The target was a GIY-YIG catalytic domain-containing protein from Oxalobacteraceae.

Target sequence, possibly a single domain: MKQANSRKAELKAAYKLSPPPAGVVVIRHIGSGRALIEASRNPEGLLNRHRFQLGFGQHRYAALQADWRRDGAAAFDCAVVETLEPSSDPAVDAEAELAALLARHLQGCARGAANSYL

Starting nanobody, numbered sequentially along the chain: QVQLVESGGGLAKPGGSLRLSCVATGTIAFIYIGGWYRQAPGKDRELVAEISSSGGTNYADSVKGRFTISRDDAKNAVYLQMSDLKSEDTAVYYCNIRAVIRDDDALIADEYWGQGTRVTVSS

This is the structural model for those sequences.
């Protein structure tokens, strides 16, 4: 006998026991295409922290903060754009894999480029 | 916190050699581009050489065949071997590191510049 509330509670419990994979996040200003790209072992948490900081006006990237203040949150696309498949190989350094994944995304969004908040 | 330690500059005679070293310390997770720039008195800073994490290199035309850039990822280091030095190589040389760094529970991109090391090539 399934109930919508019971199924939701089961999915929340499964989420806590098996957290989402590490990944790369993007915060993109839709009108300009400017983006900030970062990575985390908790990518949704990282996005939430960014949105919180931008809402308070205390974000470390001044150009991003200025665009956010001017155009508002709805002018931005904030997403997890790629996740890292976990590896059981003990020779694999998960942080190094995540850093390399981030670096590949940064190739399309280089520091100083018109599409970059870096 | 990331710091760059530059070394290897100094005085050389024409035709001589120097090896510049740049070691990044602190929260570096991954250097995706390392490079060397230089600025001679009265001139703009210019790229000398850069090396990507894949080993691809880019050199200014004025140094091709004389300078070699390399990297040691275990030490987070970037090196510039300068050979056949000329008086026009006289400049302050700056290490430039574009890296993924650890910032709390995130990996972020940032860029760092060394403070500069002087190279003087004179008779």
């Amino acid at each position: 006998m399934k109930q919508a509330n019971s199924r939701k509670a089961e999915l929340k419990a499964a989420y806590k026991l098996s957290p989402p994979p590490a990944g790369v996040v993007v915060i993109r200003h839709i009108g300009s295409g400017r983006a900030l790209i970062e990575a985390s072992r908790n990518p949704e948490g990282l996005l939430n922290r960014h949105r919180f900081q931008l809402g308070f006006g205390q974000h470390r990237y001044a150009a991003l903060q200025a665009d956010w203040r001017r155009d508002g949150a709805a002018a931005f696309d904030c997403a997890v754009v790629e996740t890292l498949e976990p590896s059981s190989d003990p020779a694999v350094d998960a942080e190094a894999e995540l850093a390399a994944l981030l670096a590949r995304h940064l190739q399309g969004c280089a520091r100083g480029a018109a599409n970059s908040y870096l | 916190q990331v710091q760059l330690v530059e070394s290897g500059g100094g005085l050389a005679k024409p035709g001589g050699s120097l090896r510049l070293s740049c070691v990044a310390t602190g929260t570096i997770a991954f250097i995706y581009i390392g490079g060397w720039y230089r600025q001679a008195p009265g001139k703009d800073r210019e790229l000398v050489a850069e090396i990507s994490s894949s080993g691809g290199t880019n050199y200014a035309d004025s140094v091709k065949g004389r300078f070699t850039i390399s990297r040691d990822d275990a030490k987070n280091a970037v090196y510039l071997q300068m050979s056949d030095l000329k008086s026009e190589d006289t400049a302050v040389y700056y290490c430039n590191i574009r890296a993924v760094i650890r910032d709390d529970d995130a990996l972020i991109a940032d860029e760092y510049w060394g403070q500069g090391t002087r190279v003087t090539v004179s008779s």

All structures and outcomes here came from computed predictions rather than measurements.

## Step 1: Ile108→Tyr and Glu111→Tyr

Carrying both CDR3 edits, the binder was predicted to attach less firmly. Tyr108 lay against target Glu38, as isoleucine had. Tyr111 reached target Leu118 but gave up glutamate's salt bridge to target Arg111. Binder Asp103 and Asp110 also lost salt bridges, which probably outweighed new hydrogen bonds from binder Asp105. The starting design remained the incumbent.

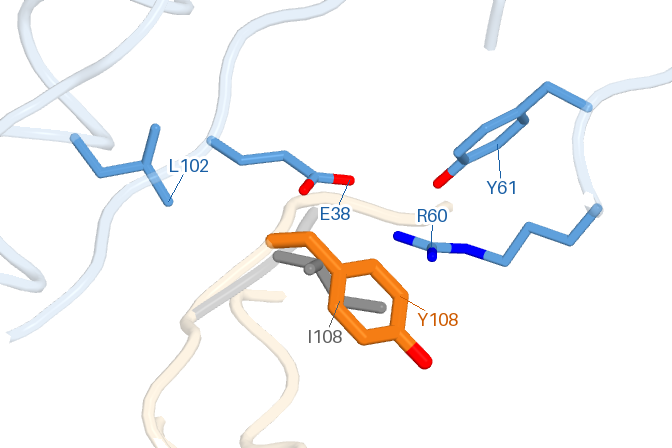
Ile108→Tyr near target Glu38 and Arg60, with the old side chain gray, the new one orange and target residues blue. Dashes in these pictures mark polar contacts in a single prediction; the discussion ignores those that don't recur across predictions.

## Step 2: Ala29→Ser and Phe30→Arg

This CDR1 variant showed far better predicted binding. Ser29 hydrogen-bonded to target Glu95, which alanine had only grazed. Arg30 kept phenylalanine's contact with target Ala99 and Ala100, though not Ala103, which binder Val100 now touched. Binder Ser53 gained a hydrogen bond to target Gln107. Arginine may suit this helix surface because its stem can pack while its tip stays solvated. Both edits entered the incumbent.

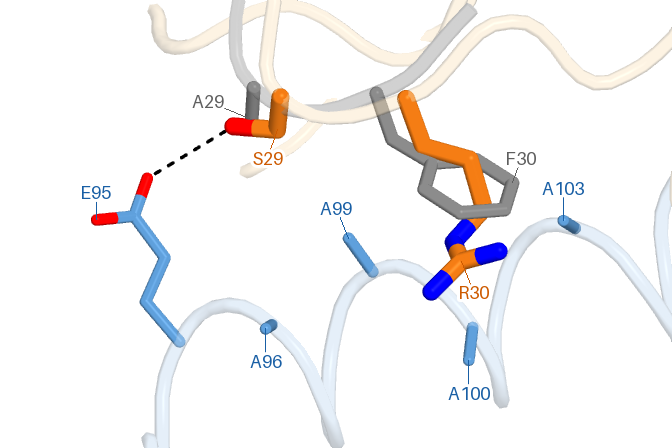
Ala29→Ser and Phe30→Arg beside target Glu95, Ala99, Ala100 and Ala103.

## Step 3: Tyr32→Leu and Asp103→Ser

According to the prediction, this variant bound about as well as the incumbent. In CDR1, Leu32 still touched target Ala103 but lost tyrosine's contacts with target Leu106 and Gln107. In CDR3, Ser103 could not replace aspartate's salt bridge to target Arg60. These contacts were apparently dispensable here, but neither edit was kept.

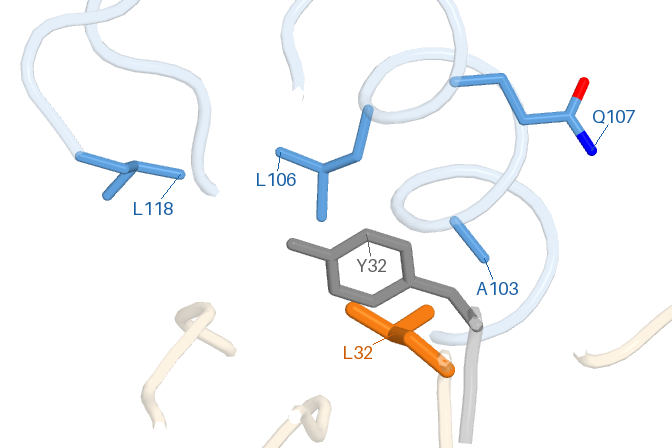
Tyr32→Leu near target Ala103, Leu106 and Gln107.

## Step 4: Arg98→Tyr and Leu107→Asn

With these CDR3 edits, the binder was expected to attach far less firmly, and no reliable pose emerged. Binder Arg98 had sat near the like-charged target Arg111. Binder Leu107 had paired its backbone with target Ala39 and nestled against target Glu95, Leu98 and Ala99. Polar asparagine plausibly fitted that largely nonpolar site badly. Both edits were dropped.

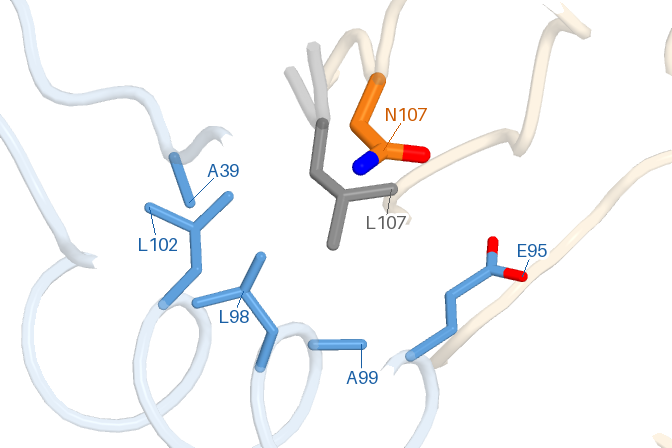
Leu107→Asn, laid onto the earlier design's pose, near target Ala39, Leu98 and Ala99.

## Step 5: Arg98→Thr and Asp105→Thr

This variant showed much poorer predicted binding and could not be placed with confidence. Binder Asp105 had made a backbone hydrogen bond to target Ser40 and, in the starting design, a salt bridge to target Arg49. Losing its charge may have mattered, as may replacing binder Arg98 again. The incumbent stayed.

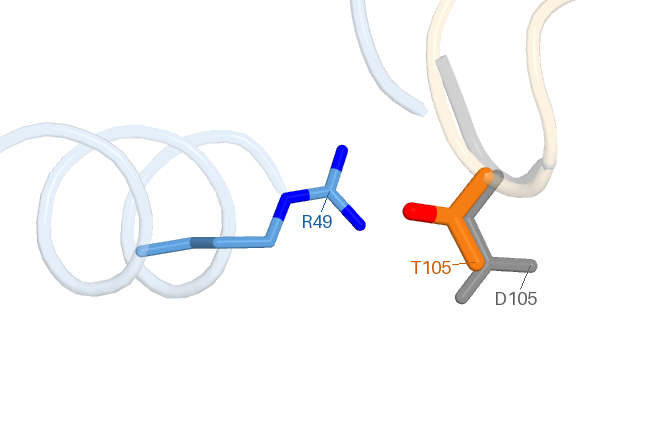
Asp105→Thr near target Arg49.

## Step 6: Leu107→Ala and Ile108→Lys

The prediction had this variant binding far worse than the incumbent, with an uncertain pose. Alanine removed most of the side chain that had rested on target Leu98 and Ala99, while lysine replaced the isoleucine against target Glu38. Lost nonpolar packing was a likely cause, and neither edit was retained.

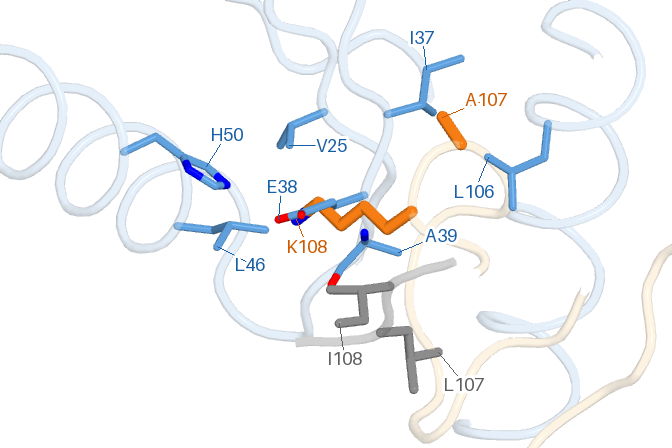
Leu107→Ala and Ile108→Lys, laid onto the earlier design's pose, near target Glu38, Ala39 and Leu46.

## Step 7: Ser29→Ala and Ile108→Arg

Carrying these edits, the binder was predicted to attach more firmly. Restoring Ala29 removed the hydrogen bond to target Glu95, so that bond was evidently not essential. Arg108 kept isoleucine's contact with target Glu38 and extended to target Arg60. The added packing may have outweighed repulsion between the arginines, perhaps eased by the nearby glutamate. This variant became the incumbent.

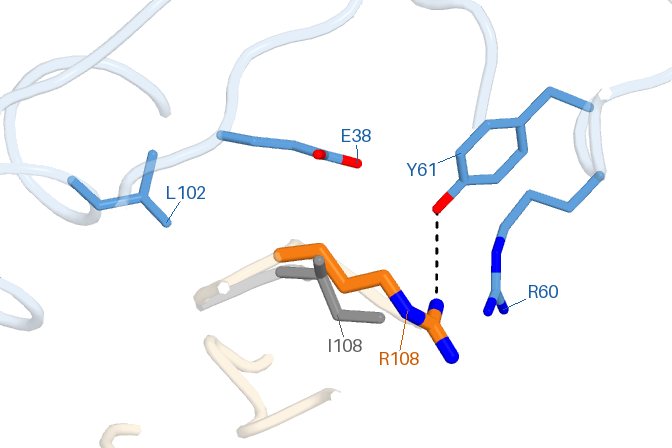
Ile108→Arg near target Glu38, Arg60 and Tyr61.

## Step 8: Ser53→Thr and Leu107→Ser

This variant showed far poorer modelled binding. In CDR2, Thr53 merely brushed target Ala103 and Gln107, as serine had. Ser107 preserved the backbone bond to target Ala39 but lost the packing on target Leu98 and Ala99, suggesting that backbone pairing alone was insufficient. A new salt bridge from binder Arg108 to target Glu38 did not compensate, and both edits were discarded.

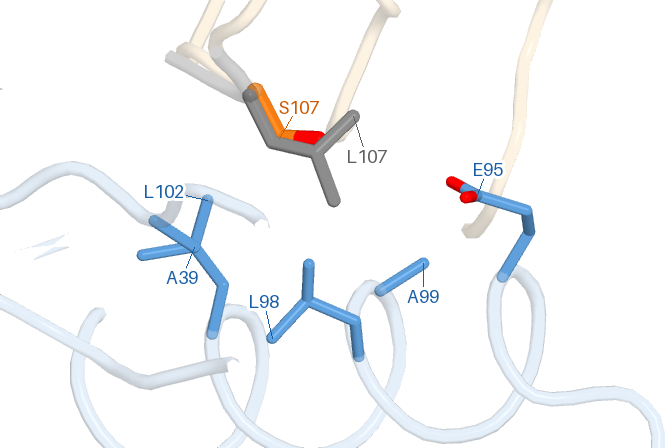
Leu107→Ser near target Ala39, Leu98 and Ala99.

## Step 9: Arg98→Lys and Leu107→Arg

According to the prediction, this variant bound worse than the incumbent. Lys98 lost arginine's faint contact with target Arg111. Arg107 kept the backbone pairing and formed a salt bridge with target Glu95, but binder Arg102 lost its own bridge to that residue. Arg107 also left target Leu98 and Ala99 and approached the positive target Arg41. Charge seemed a poor substitute for leucine's packing, and the incumbent stood.

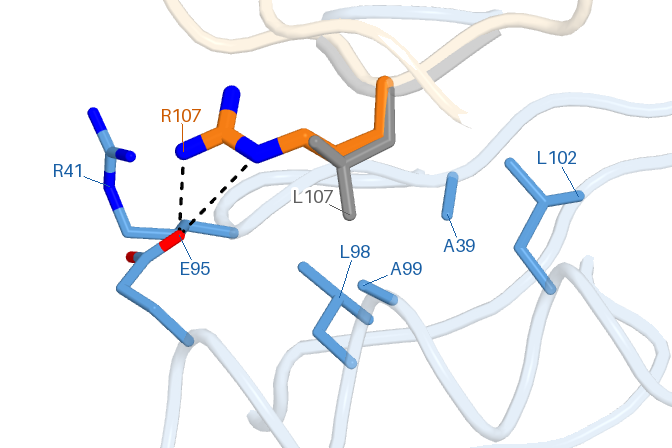
Leu107→Arg near target Ala39, Arg41 and Glu95.

## Step 10: Ser52→Thr and Val100→Leu

With these edits, the binder was expected to attach less firmly. In CDR2, Thr52 lost serine's marginal contact with target Gln107. In CDR3, Val100 had fitted against target Ala99, Leu102 and Ala103, whereas the longer leucine missed Ala103, hinting that shape mattered. Neither edit was kept.

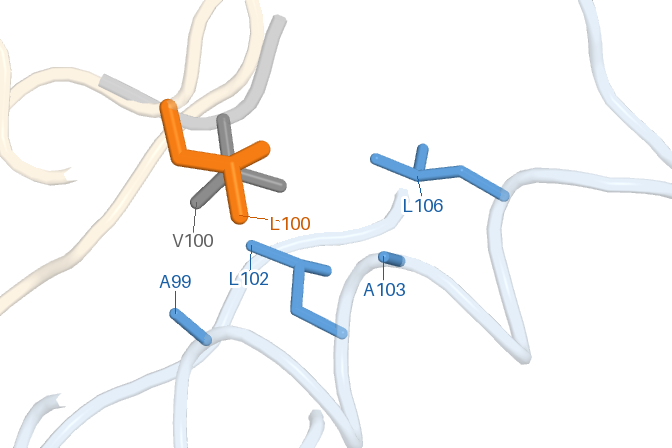
Val100→Leu against target Ala99, Leu102 and Ala103.

## Step 11: Val100→Met and Asp103→Gln

This variant showed much poorer predicted binding. Met100 kept valine's partners, while Gln103 exchanged the salt bridge to target Arg60 for a hydrogen bond. Binder Arg30 shifted from target Ala100 to Ala96, and binder Ala109 left target Leu118. Since step 3 had tolerated losing that bridge, methionine's bulk was the likelier problem. The incumbent was unchanged.

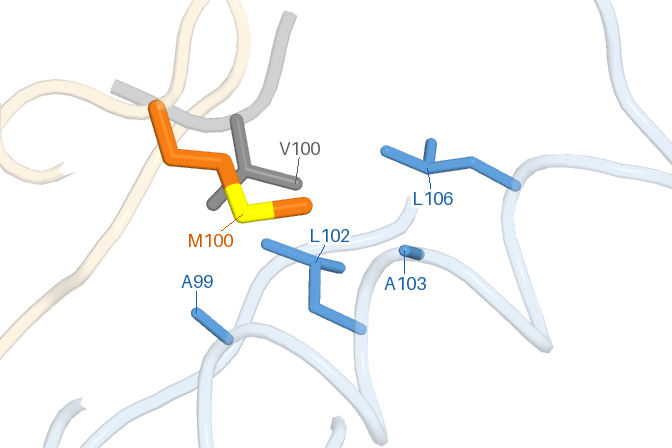
Val100→Met near target Ala99, Leu102 and Ala103.

## Step 12: Arg30→Gly and Ser53→Val

The prediction put this variant about level with the incumbent. Gly30 surrendered the contacts with target Ala99 and Ala100. Val53, where serine had hardly touched, settled against target Ala103, Arg104 and Gln107 and made a backbone hydrogen bond to Gln107. A CDR2 gain may have offset a CDR1 loss, but neither edit was carried forward.

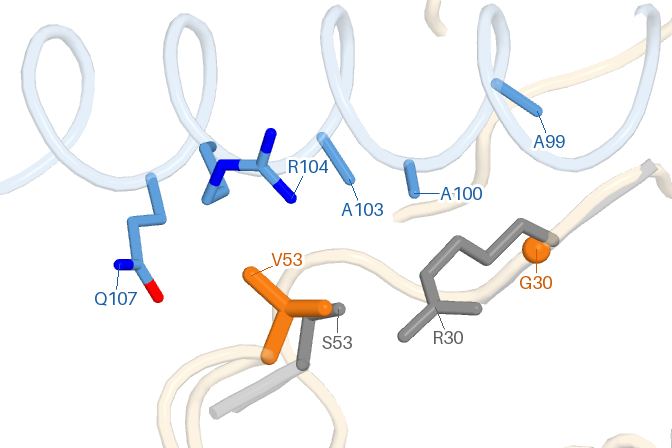
Arg30→Gly and Ser53→Val along target Ala99, Ala100, Ala103, Arg104 and Gln107.

## Step 13: Glu50→Asp and Val100→Phe

Carrying these edits, the binder was predicted to attach less firmly. Binder position 50, in CDR2, made no lasting contact with either side chain. Phe100 added target Leu106 to valine's partners, but binder Ala109 lost target Leu106 and Leu118, and binder Arg30 shifted again. The ring apparently displaced its neighbors, and both edits were dropped.

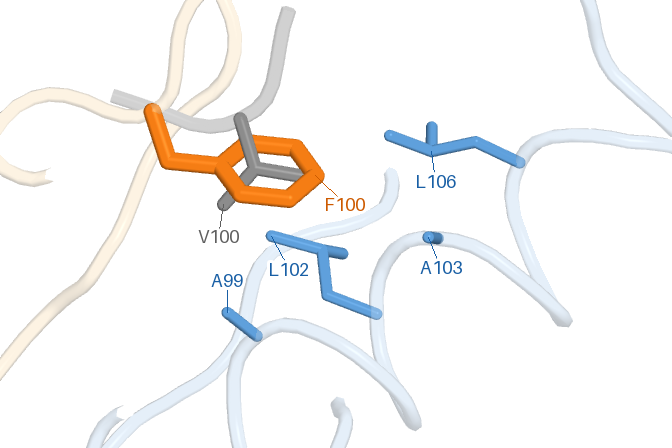
Val100→Phe near target Ala99, Leu102, Ala103 and Leu106.

## Step 14: Arg108→Lys and Ala109→Tyr

This CDR3 variant showed far poorer computed binding. Lys108 kept contact with target Glu38 but not Arg60. Tyr109 touched target Leu106 and Leu118, as alanine had, while binder Val100 lost target Ala103. Crowding by tyrosine or lysine's reduced packing could have been responsible. The incumbent stayed.

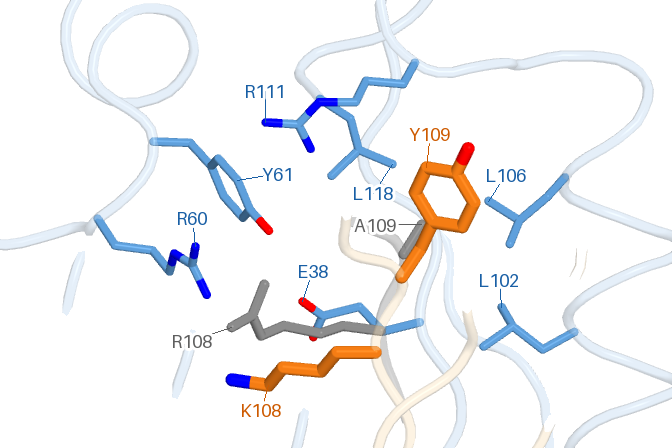
Arg108→Lys and Ala109→Tyr near target Glu38, Arg60, Leu106 and Leu118.

## Step 15: Tyr32→Lys and Asp105→Glu

According to the prediction, this variant bound far worse than the incumbent. Lys32 kept tyrosine's contacts with target Ala103 and Leu106 but brought a charge to that nonpolar patch. Glu105 held the backbone bond to target Ser40 yet lost the salt bridge to target Arg49, perhaps through its extra length. Either change could have hurt, and neither was kept.

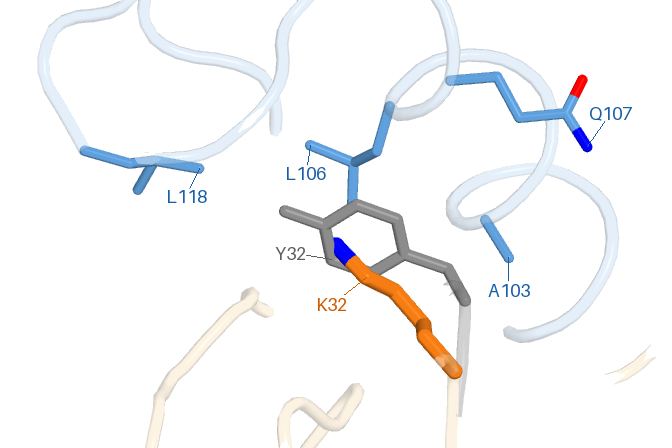
Tyr32→Lys near target Ala103, Leu106 and Gln107.

## What the target wanted

The best design came from step 7. It differed from the start by Phe30→Arg and Ile108→Arg, and was predicted to bind far better, with a confidently modelled interface.

Final sequence: QVQLVESGGGLAKPGGSLRLSCVATGTIARIYIGGWYRQAPGKDRELVAEISSSGGTNYADSVKGRFTISRDDAKNAVYLQMSDLKSEDTAVYYCNIRAVIRDDDALRADEYWGQGTRVTVSS

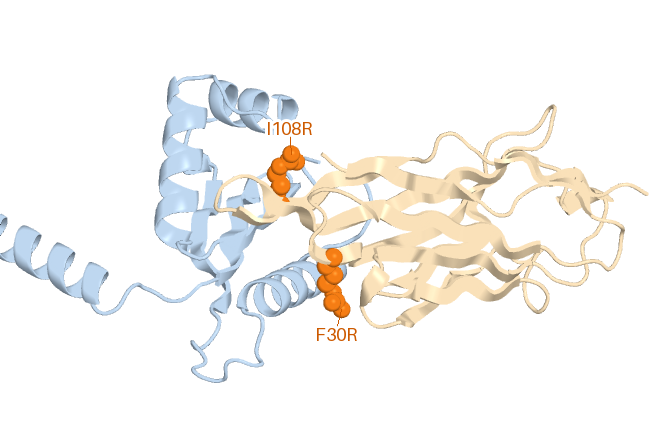
The whole final complex, with the target pale blue, the binder pale orange and side chains that differ from the start as orange spheres.

Because edits came in pairs, preferences at single positions remained inferences. The predictions favored a CDR3 with Leu107 pairing its backbone with target Ala39 and packing on target Leu98 and Ala99. They favored compact nonpolar residues, binder Val100 and Ala109, against the target helix carrying Leu102 and Leu106. Around this core, binder Arg102 and Asp105 supplied charges complementary to target Glu95 and Arg49, while binder Arg30 and Arg108 offered long side chains for surface packing. Binder positions 32 and 103 tolerated leucine and serine together.

The predictions disfavored variants with small, polar or charged residues at binder position 107, added bulk at 100 or 109, or replacements for binder Asp105 or Arg98, although the contacts did not explain a need for Arg98.